# Swapping loop residues in a nanobody against a phage terminase small subunit

The target is a phage terminase small subunit from Mycobacteriaceae, or possibly one domain of it: MKKSPMPPKLGESGRALWRQVAEEFAIDEHERLVLVRACRTLDLIDQLQAVVDREGLIAESSQGSRAHPALTEMRQQQLVLVRLLKTLRLEFGEQQQAKPTTLRSVGA

The starting binder is a nanobody (VHH): EVQLVESGGGVVQPGGSLRLSCVASRIFFRFFDVAWYRQTPGNQRDWLATISRNGRTSYADSVKGRFTVSRDNAKNTVYLQMNSLRPEDTALYYCRDEEFEYWGQGTLVTVSS

In silico complex, binder last:
């Protein structure tokens, strides 16, 4: 069974996620597309963190001070990441409900 | 398979130090935030410290300056270094994966006066 090739232009975090999943699990094409999106989402969160690092936690405007918009977006992207990983059914064990019975018969 | 196991608790005199460990399953650990909490009987769990997946830390005012959280992603471990311990730090200490909301079983710390 062939391993899926790593997509190009992933950052450090995206590559780490890819390796951990793709090296330990056989994934089909739909799962691969979800994994690619998860890896890119993780890299986006890193990019948003870098913005906050440069600009601080508080954004100023003529209307006063507010939390930096990148913080709000980071929180939303973390929720997206969790959802994508749950779709892969790799993190909870219980997600093997879509599995064939064959996987259970291989277990000791 | 996400499982968190705390260790390192024990009995220590006031002013002493302990280092707690939280070991987690490999697949989730390095990508998510981990926090430490503590609880006395009959009370809810109090947040103490959080460390993000990339090492950023935050602390409750009650422990800032005395406790330090750190992580070693290669070992799937988060540590809580507790210094200048006080009798009021006596509690059951838990680690938690914040995004998936998994808890460990807890490790008991007793600071006897």
């Amino acid at each position: 069974m062939k391993k899926s090739p790593m997509p190009p232009k992933l950052g450090e975090s995206g590559r780490a996620l890819w390796r951990q999943v793709a090296e330990e699990f056989a994934i089909d094409e739909h799962e691969r597309l979800v994994l690619v999106r998860a890896c890119r989402t993780l890299d986006l969160i890193d990019q948003l963190q870098a913005v906050v690092d440069r600009e601080g936690l508080i954004a100023e405007s003529s209307q006063g001070s507010r939390a930096h918009p990148a913080l709000t977006e980071m929180r939303q992207q973390q929720l997206v990441l969790v959802r994508l990983l749950k779709t892969l059914r790799l993190e909870f064990g219980e997600q093997q409900q879509a599995k064939p019975t064959t996987l259970r018969s291989v277990g000791a | 398979e996400v499982q968190l196991v705390e260790s390192g608790g024990g009995v220590v005199q006031p002013g002493g130090s302990l280092r707690l460990s939280c070991v987690a399953s490999r697949i989730f650990f390095r990508f998510f935030d981990v926090a430490w909490y503590r609880q006395t009987p009959g009370n809810q769990r109090d947040w103490l410290a959080t460390i993000s997946r990339n090492g950023r830390t935050s602390y409750a005012d009650s422990v800032k300056g005395r406790f330090t959280v750190s992580r070693d992603n290669a070992k799937n471990t988060v540590y809580l270094q507790m210094n200048s311990l006080r009798p009021e730090d006596t509690a059951l200490y838990y680690c938690r994966d914040e995004e998936f909301e998994y808890w460990g079983q807890g490790t008991l710390v007793t600071v006897s006066s």

The site is mostly helical. The target offers hydrophobic side chains such as Leu17, Leu42, Val82 and Leu85, polar ones such as Ser13, Gln20 and Gln78, and the acidic Asp46 and Asp53. Its loops add Phe25, Leu90, Glu91 and Phe92.

All structures and outcomes here come from computation, not measurement. Numbering runs sequentially along each chain, without an antibody scheme. Each variant swaps residues in the nanobody's binding loops (CDRs) and is compared with its parent, the best design so far.

## I27V, F32Y and R56I

Together, I27V, F32Y and R56I seem to diminish predicted affinity. They shorten one CDR1 side chain, add a hydroxyl to another and remove a positive charge from CDR2. Neither the starting design nor this variant can be placed reliably on the target, so contacts cannot explain the result.

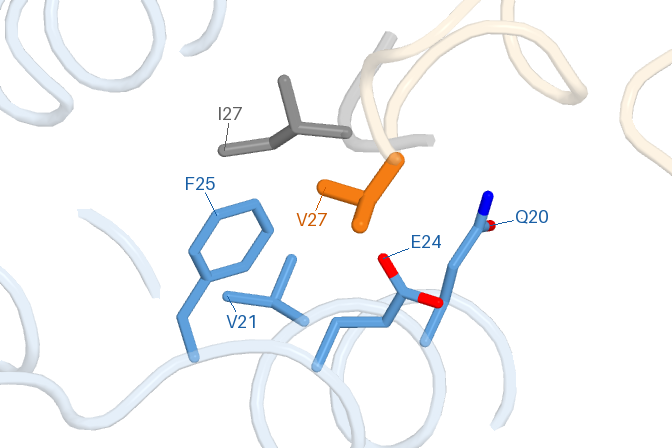
I27V near target Gln20, Val21, Glu24 and Phe25, with the parent overlaid on the variant's pose, the old side chain gray, the new one orange and target residues blue. Here and below, any dashes link polar atoms that lie close in one sampled model; some don't hold up in repeat predictions, and the text doesn't count them.

## F28R, F31L and F100R

F28R, F31L and F100R likely make the nanobody a looser binder than its parent, by prediction. Three aromatic rings leave CDR1 and CDR3, and two charged arginines arrive. Losing hydrophobic surface could matter, but the binding geometry is uncertain.

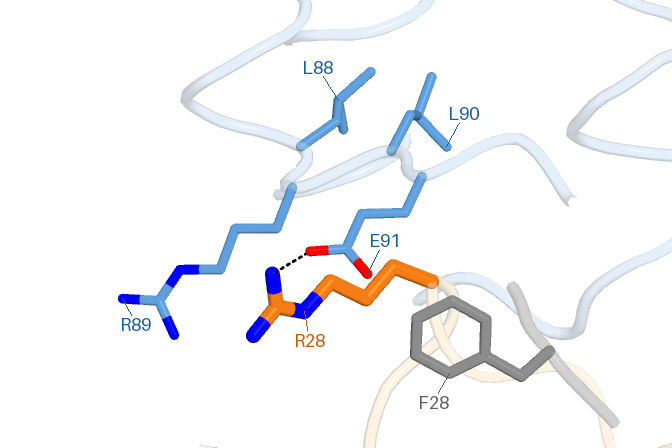
F28R near target Leu88, Arg89, Leu90 and Glu91, with the parent overlaid.

## I27Y, F28T and F31W

I27Y, F28T and F31W yield a binder expected to grip the target less firmly than the parent. CDR1 gains a ring at 27, loses one at 28 and gets a larger one at 31, without settling on a position against the target.

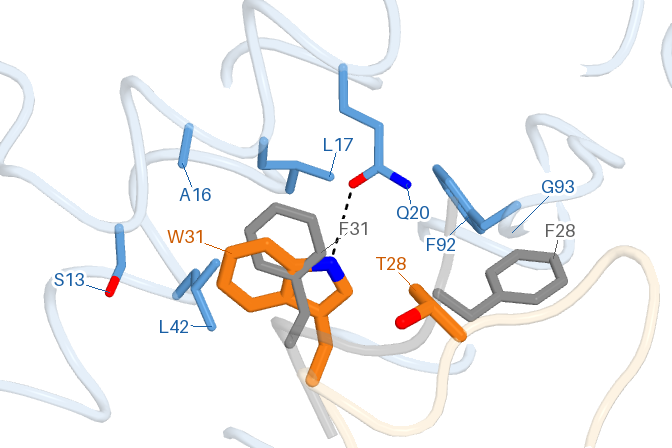
F31W and F28T with target Ala16, Leu17, Gln20, Leu42 and Phe92.

## F29L, V34A and E99Q

Our model suggests that F29L, V34A and E99Q hinder recognition of the target. Two hydrophobic CDR1 residues shrink and CDR3 loses a negative charge. With no dependable complex, the cause stays open.

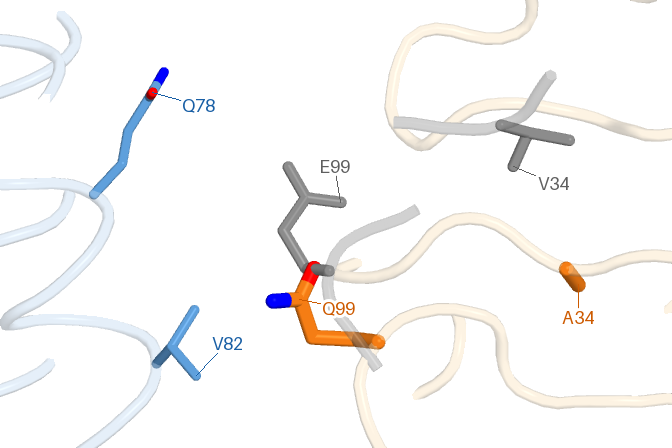
E99Q and V34A with target Gln78 and Val82.

## F28T, R53G and R56M

Judged against the parent, the variant with F28T, R53G and R56M has a looser predicted hold. A small polar side chain replaces a CDR1 ring while CDR2 gives up two arginines, and these effects cannot be separated.

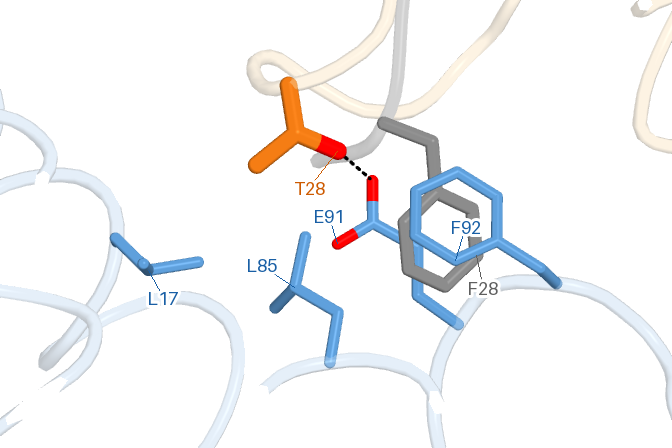
F28T near target Leu17, Leu85, Glu91 and Phe92, with the parent overlaid.

## F28Y

The F28Y variant is predicted to bind the target worse. It adds just a hydroxyl to a CDR1 ring. Burying that group without a hydrogen-bond partner can be costly, but the placement is too uncertain to say whether that happens here.

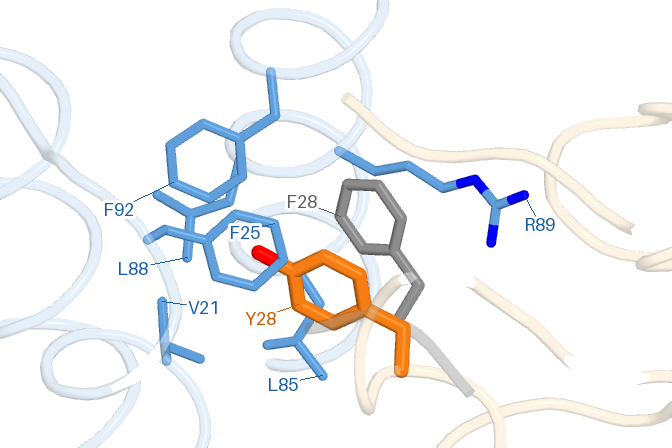
F28Y near target Val21, Phe25, Leu85 and Phe92, with the parent overlaid.

## I27T, F32M and R53E

I27T, F32M and R53E seem to lower computed affinity. CDR1 becomes more polar at 27 and trades a rigid ring for a flexible chain at 32, while CDR2 position 53 flips from positive to negative. No trustworthy contacts show which change matters.

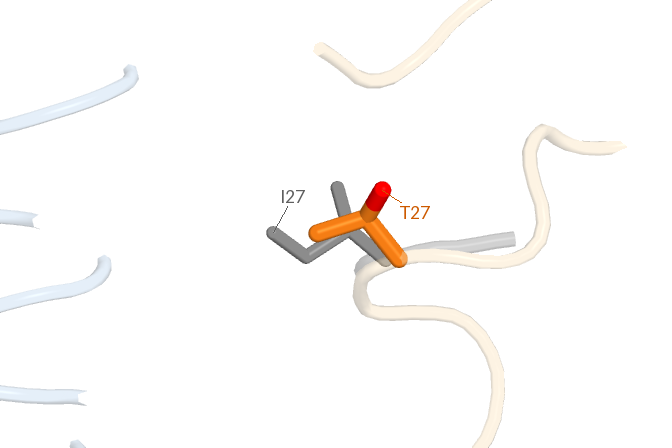
I27T with the parent overlaid and no target residue close enough to draw.

## I27V, F28L and R56K

I27V, F28L and R56K likely make for a looser binder in the modelled comparison. Both CDR1 positions stay hydrophobic and CDR2 keeps its charge, though each side chain gets smaller. How the nanobody sits remains unresolved.

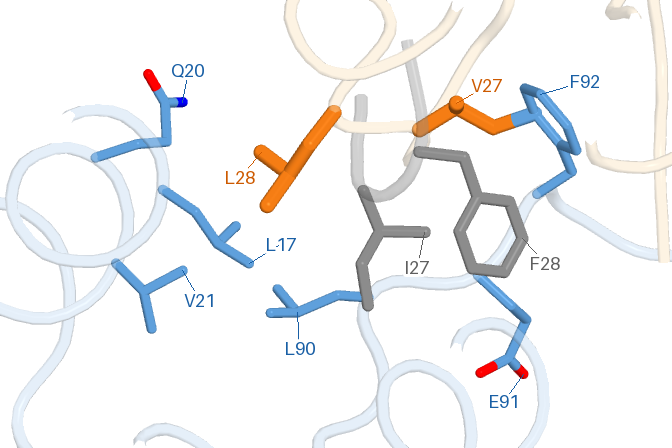
F28L and I27V near target Leu17, Gln20, Val21 and Leu90, with the parent overlaid.

## F31L

F31L yields a binder predicted to grip less firmly than the parent. Leucine keeps this CDR1 position hydrophobic, so phenylalanine's size or flat shape may be what counts, although there are no reliable contacts to confirm it.

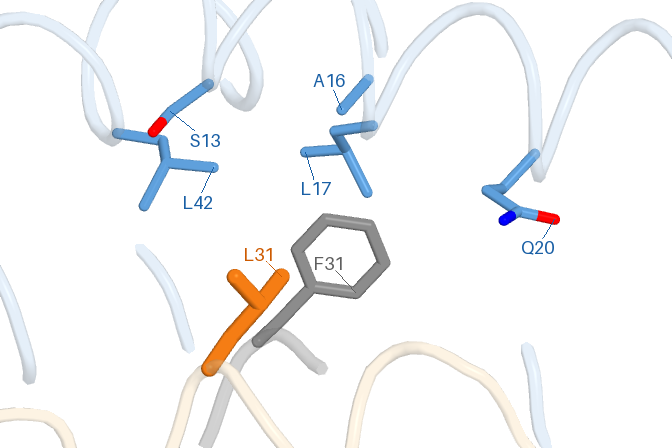
F31L with target Ser13, Ala16, Leu17, Gln20 and Leu42.

## I27D, R30S and R53K

Our model suggests that I27D, R30S and R53K impair recognition. CDR1 gains an acid and loses a base, while CDR2 keeps its charge through lysine. A more negative loop may be unwelcome, but the complex is too ill-defined to tell.

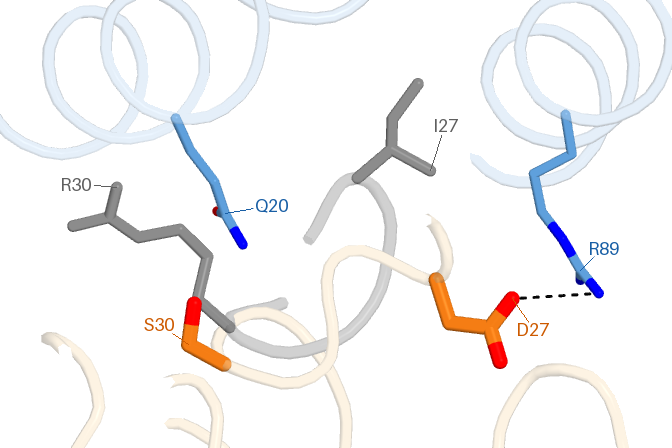
I27D and R30S near target Gln20 and Arg89, with the parent overlaid.

## R26K, I27L and F31L

Against the parent, the computed hold of the R26K, I27L and F31L variant is looser. The two conservative CDR1 swaps do not rescue F31L, which is already unfavorable alone. The starting design remains the parent.

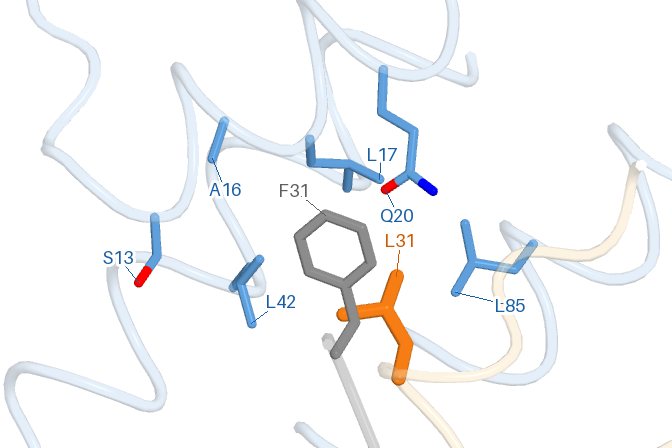
F31L with target Ala16, Leu17, Gln20, Leu42 and Leu85.

## R26Y, F28Y and N54H

The variant with R26Y, F28Y and N54H is predicted to bind the target better. Unlike its parent, it has a well-defined position on the target. In CDR1, Tyr28 rests against target Leu17 and Leu85, a natural setting for a ring, while Tyr26 makes no consistent contact. In CDR2, His54 forms a hydrogen bond with target Asp46.

Since F28Y alone is unfavorable, the gain apparently needs at least one of the other swaps, but none can take sole credit. All three carry forward in the new parent.

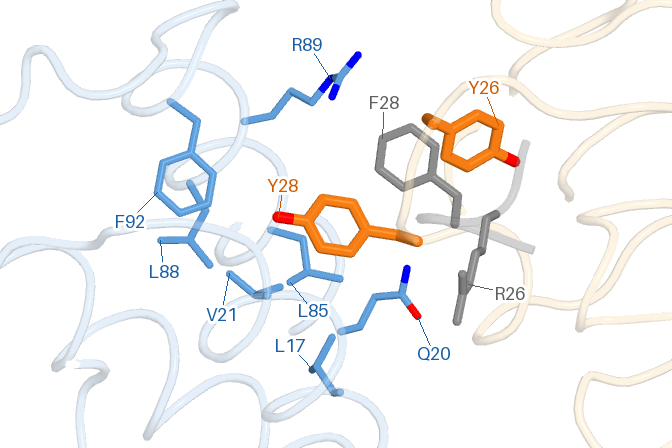
F28Y and R26Y with target Leu17, Gln20, Val21, Leu85 and Phe92.

## F100L

F100L seems to leave predicted affinity about intact. Phe100 in CDR3 lies against target Val82, Leu85 and Lys86, whereas leucine reaches only Val82. The ring's extra reach apparently adds little in this parent. With no clear gain, Phe100 stays.

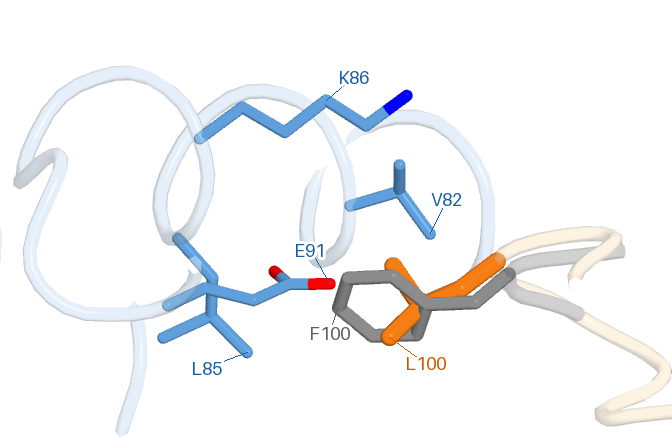
F100L with target Val82, Leu85, Lys86 and Glu91.

## E99G

E99G likely makes the nanobody a far tighter binder than its parent, according to the prediction. Glu99 in CDR3 presses against target Gln78, while glycine only grazes Gln78 and Val82. Meanwhile, the binder's Phe32 picks up a contact with Gln78.

Plausibly, the glutamate crowds this spot, and removing it lets the CDR1 ring settle against the helix. Losing the charge or freeing the backbone could also help. This variant becomes the parent.

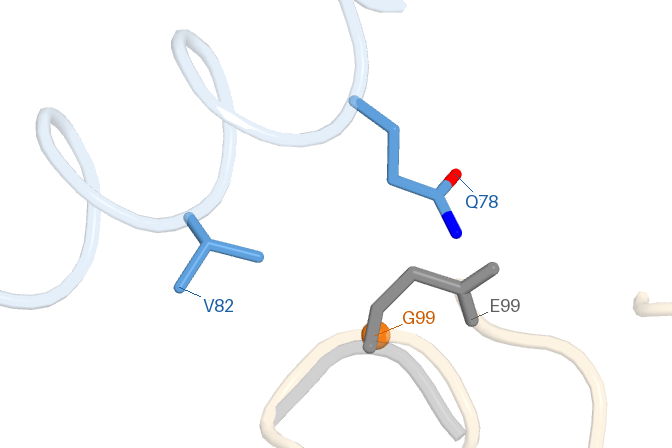
E99G with target Gln78 and Val82.

## I27G

I27G yields a binder expected to grip less firmly than the parent. Ile27 in CDR1 makes a backbone hydrogen bond to target Gln20 and nestles against target Phe25 and Glu91. Glycine keeps the bond but loses the packing, which suggests that the side chain contributes in its own right. A floppier loop may add to the cost, and Ile27 is kept.

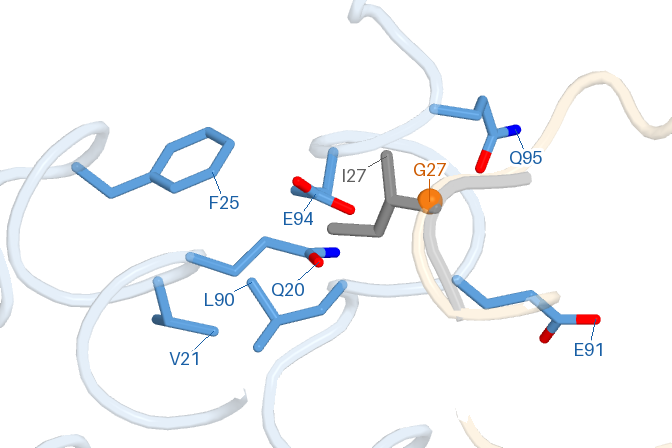
I27G with target Gln20, Val21, Phe25, Leu90 and Glu91.

## Y28F, G99Q and F100L

Our model suggests that Y28F, G99Q and F100L hinder recognition. In the current parent, Tyr28 touches target Leu17, Leu85, Leu90 and Glu91. Phenylalanine keeps the first two but exchanges the others for Val21 and Arg89. Binder Gln99, like glycine, only brushes target Gln78 and Val82, and binder Leu100 again retains just Val82.

Three unchanged binder residues also lose packing: Ile27 against target Phe25, Phe31 against target Gln20, and Phe32 against target Gln78. That last loss fits the idea that a long side chain at 99 gets in the way even when uncharged, though this variant cannot isolate it. The parent stays.

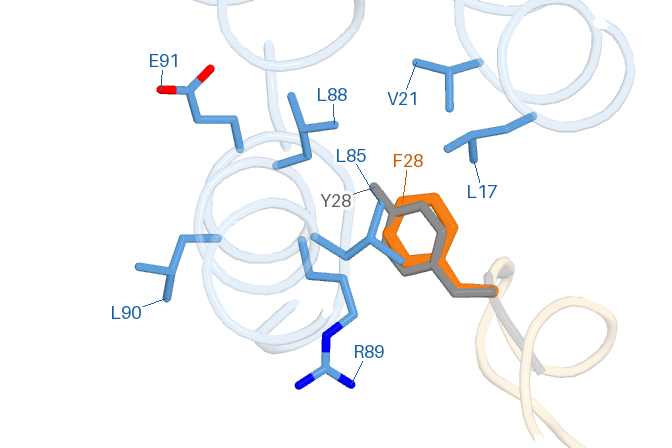
Y28F with target Leu17, Val21, Leu85, Arg89, Leu90 and Glu91.

## I27V, F31S and R56G

Judged against the parent, the variant with I27V, F31S and R56G has a far looser predicted hold. Binder Phe31 covers target Ala16, Leu17, Gln20 and Leu42, while the small, polar serine scarcely reaches the last three. Binder Arg56 lies along target Gln49 and forms a salt bridge with Asp53, but glycine has no lasting contact. The binder's Arg53 also loses its hydrogen bond to target Ser13.

Binder Val27 keeps the backbone bond to target Gln20 and the contact with Phe25, trading Glu91 for packing against Gln20, Leu90 and Phe92. Binder Arg30 now meets Gln20 too. The missing ring and salt bridge are the likeliest causes of the drop, though their shares are unknown. None of these swaps is kept.

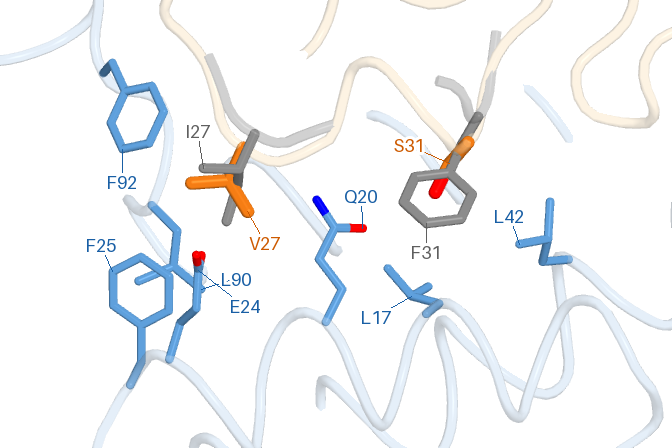
I27V and F31S with target Leu17, Gln20, Phe25, Leu42, Leu90 and Phe92.

## What this target wants from a binder

The best design carries R26Y, F28Y, N54H and E99G, has a confidently modelled interface, and is predicted to bind far better than the start: EVQLVESGGGVVQPGGSLRLSCVASYIYFRFFDVAWYRQTPGNQRDWLATISRHGRTSYADSVKGRFTVSRDNAKNTVYLQMNSLRPEDTALYYCRDEGFEYWGQGTLVTVSS

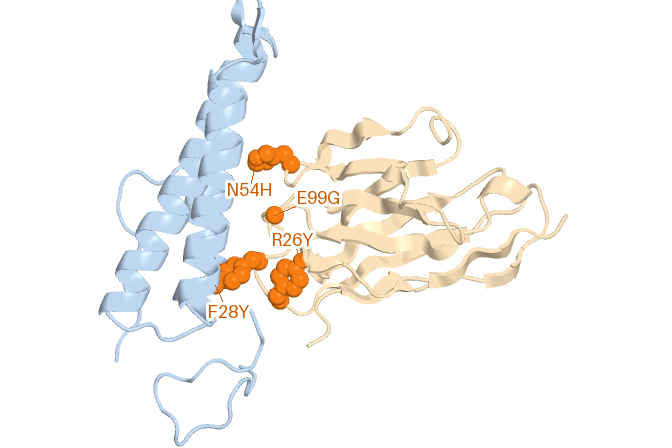
The final complex, with the target pale blue, the binder pale orange and the side chains that differ from the start as orange spheres.

The predictions favor an aromatic CDR1 over the target's hydrophobic helices. Binder Tyr28 spans target Leu17 and Leu85, binder Phe31 covers the patch around Leu17 and Leu42, and binder Phe32 meets Gln78, Leu81, Val82 and Leu85. A hydrophobic Ile27 on the binder reaches target Phe25 and Glu91. In this design, binder Tyr26 also touches target Glu91 and Phe92, and the framework's Gln3 joins it on Phe92.

In CDR2, the favored design sets positive charges and hydrogen-bond donors opposite the target's acids. Binder Arg53 and His54 engage target Asp46, and binder Arg56 pairs with target Asp53. In CDR3, the predictions favor glycine at 99 and a hydrophobic residue at 100, where leucine does about as well as phenylalanine when tested alone beside Glu99.

They argue against shrinking the binder's Phe31 or stripping the side chain from 27. Less directly, since the evidence comes from combined swaps, they also discourage removing the CDR2 arginines or putting a long side chain back at 99.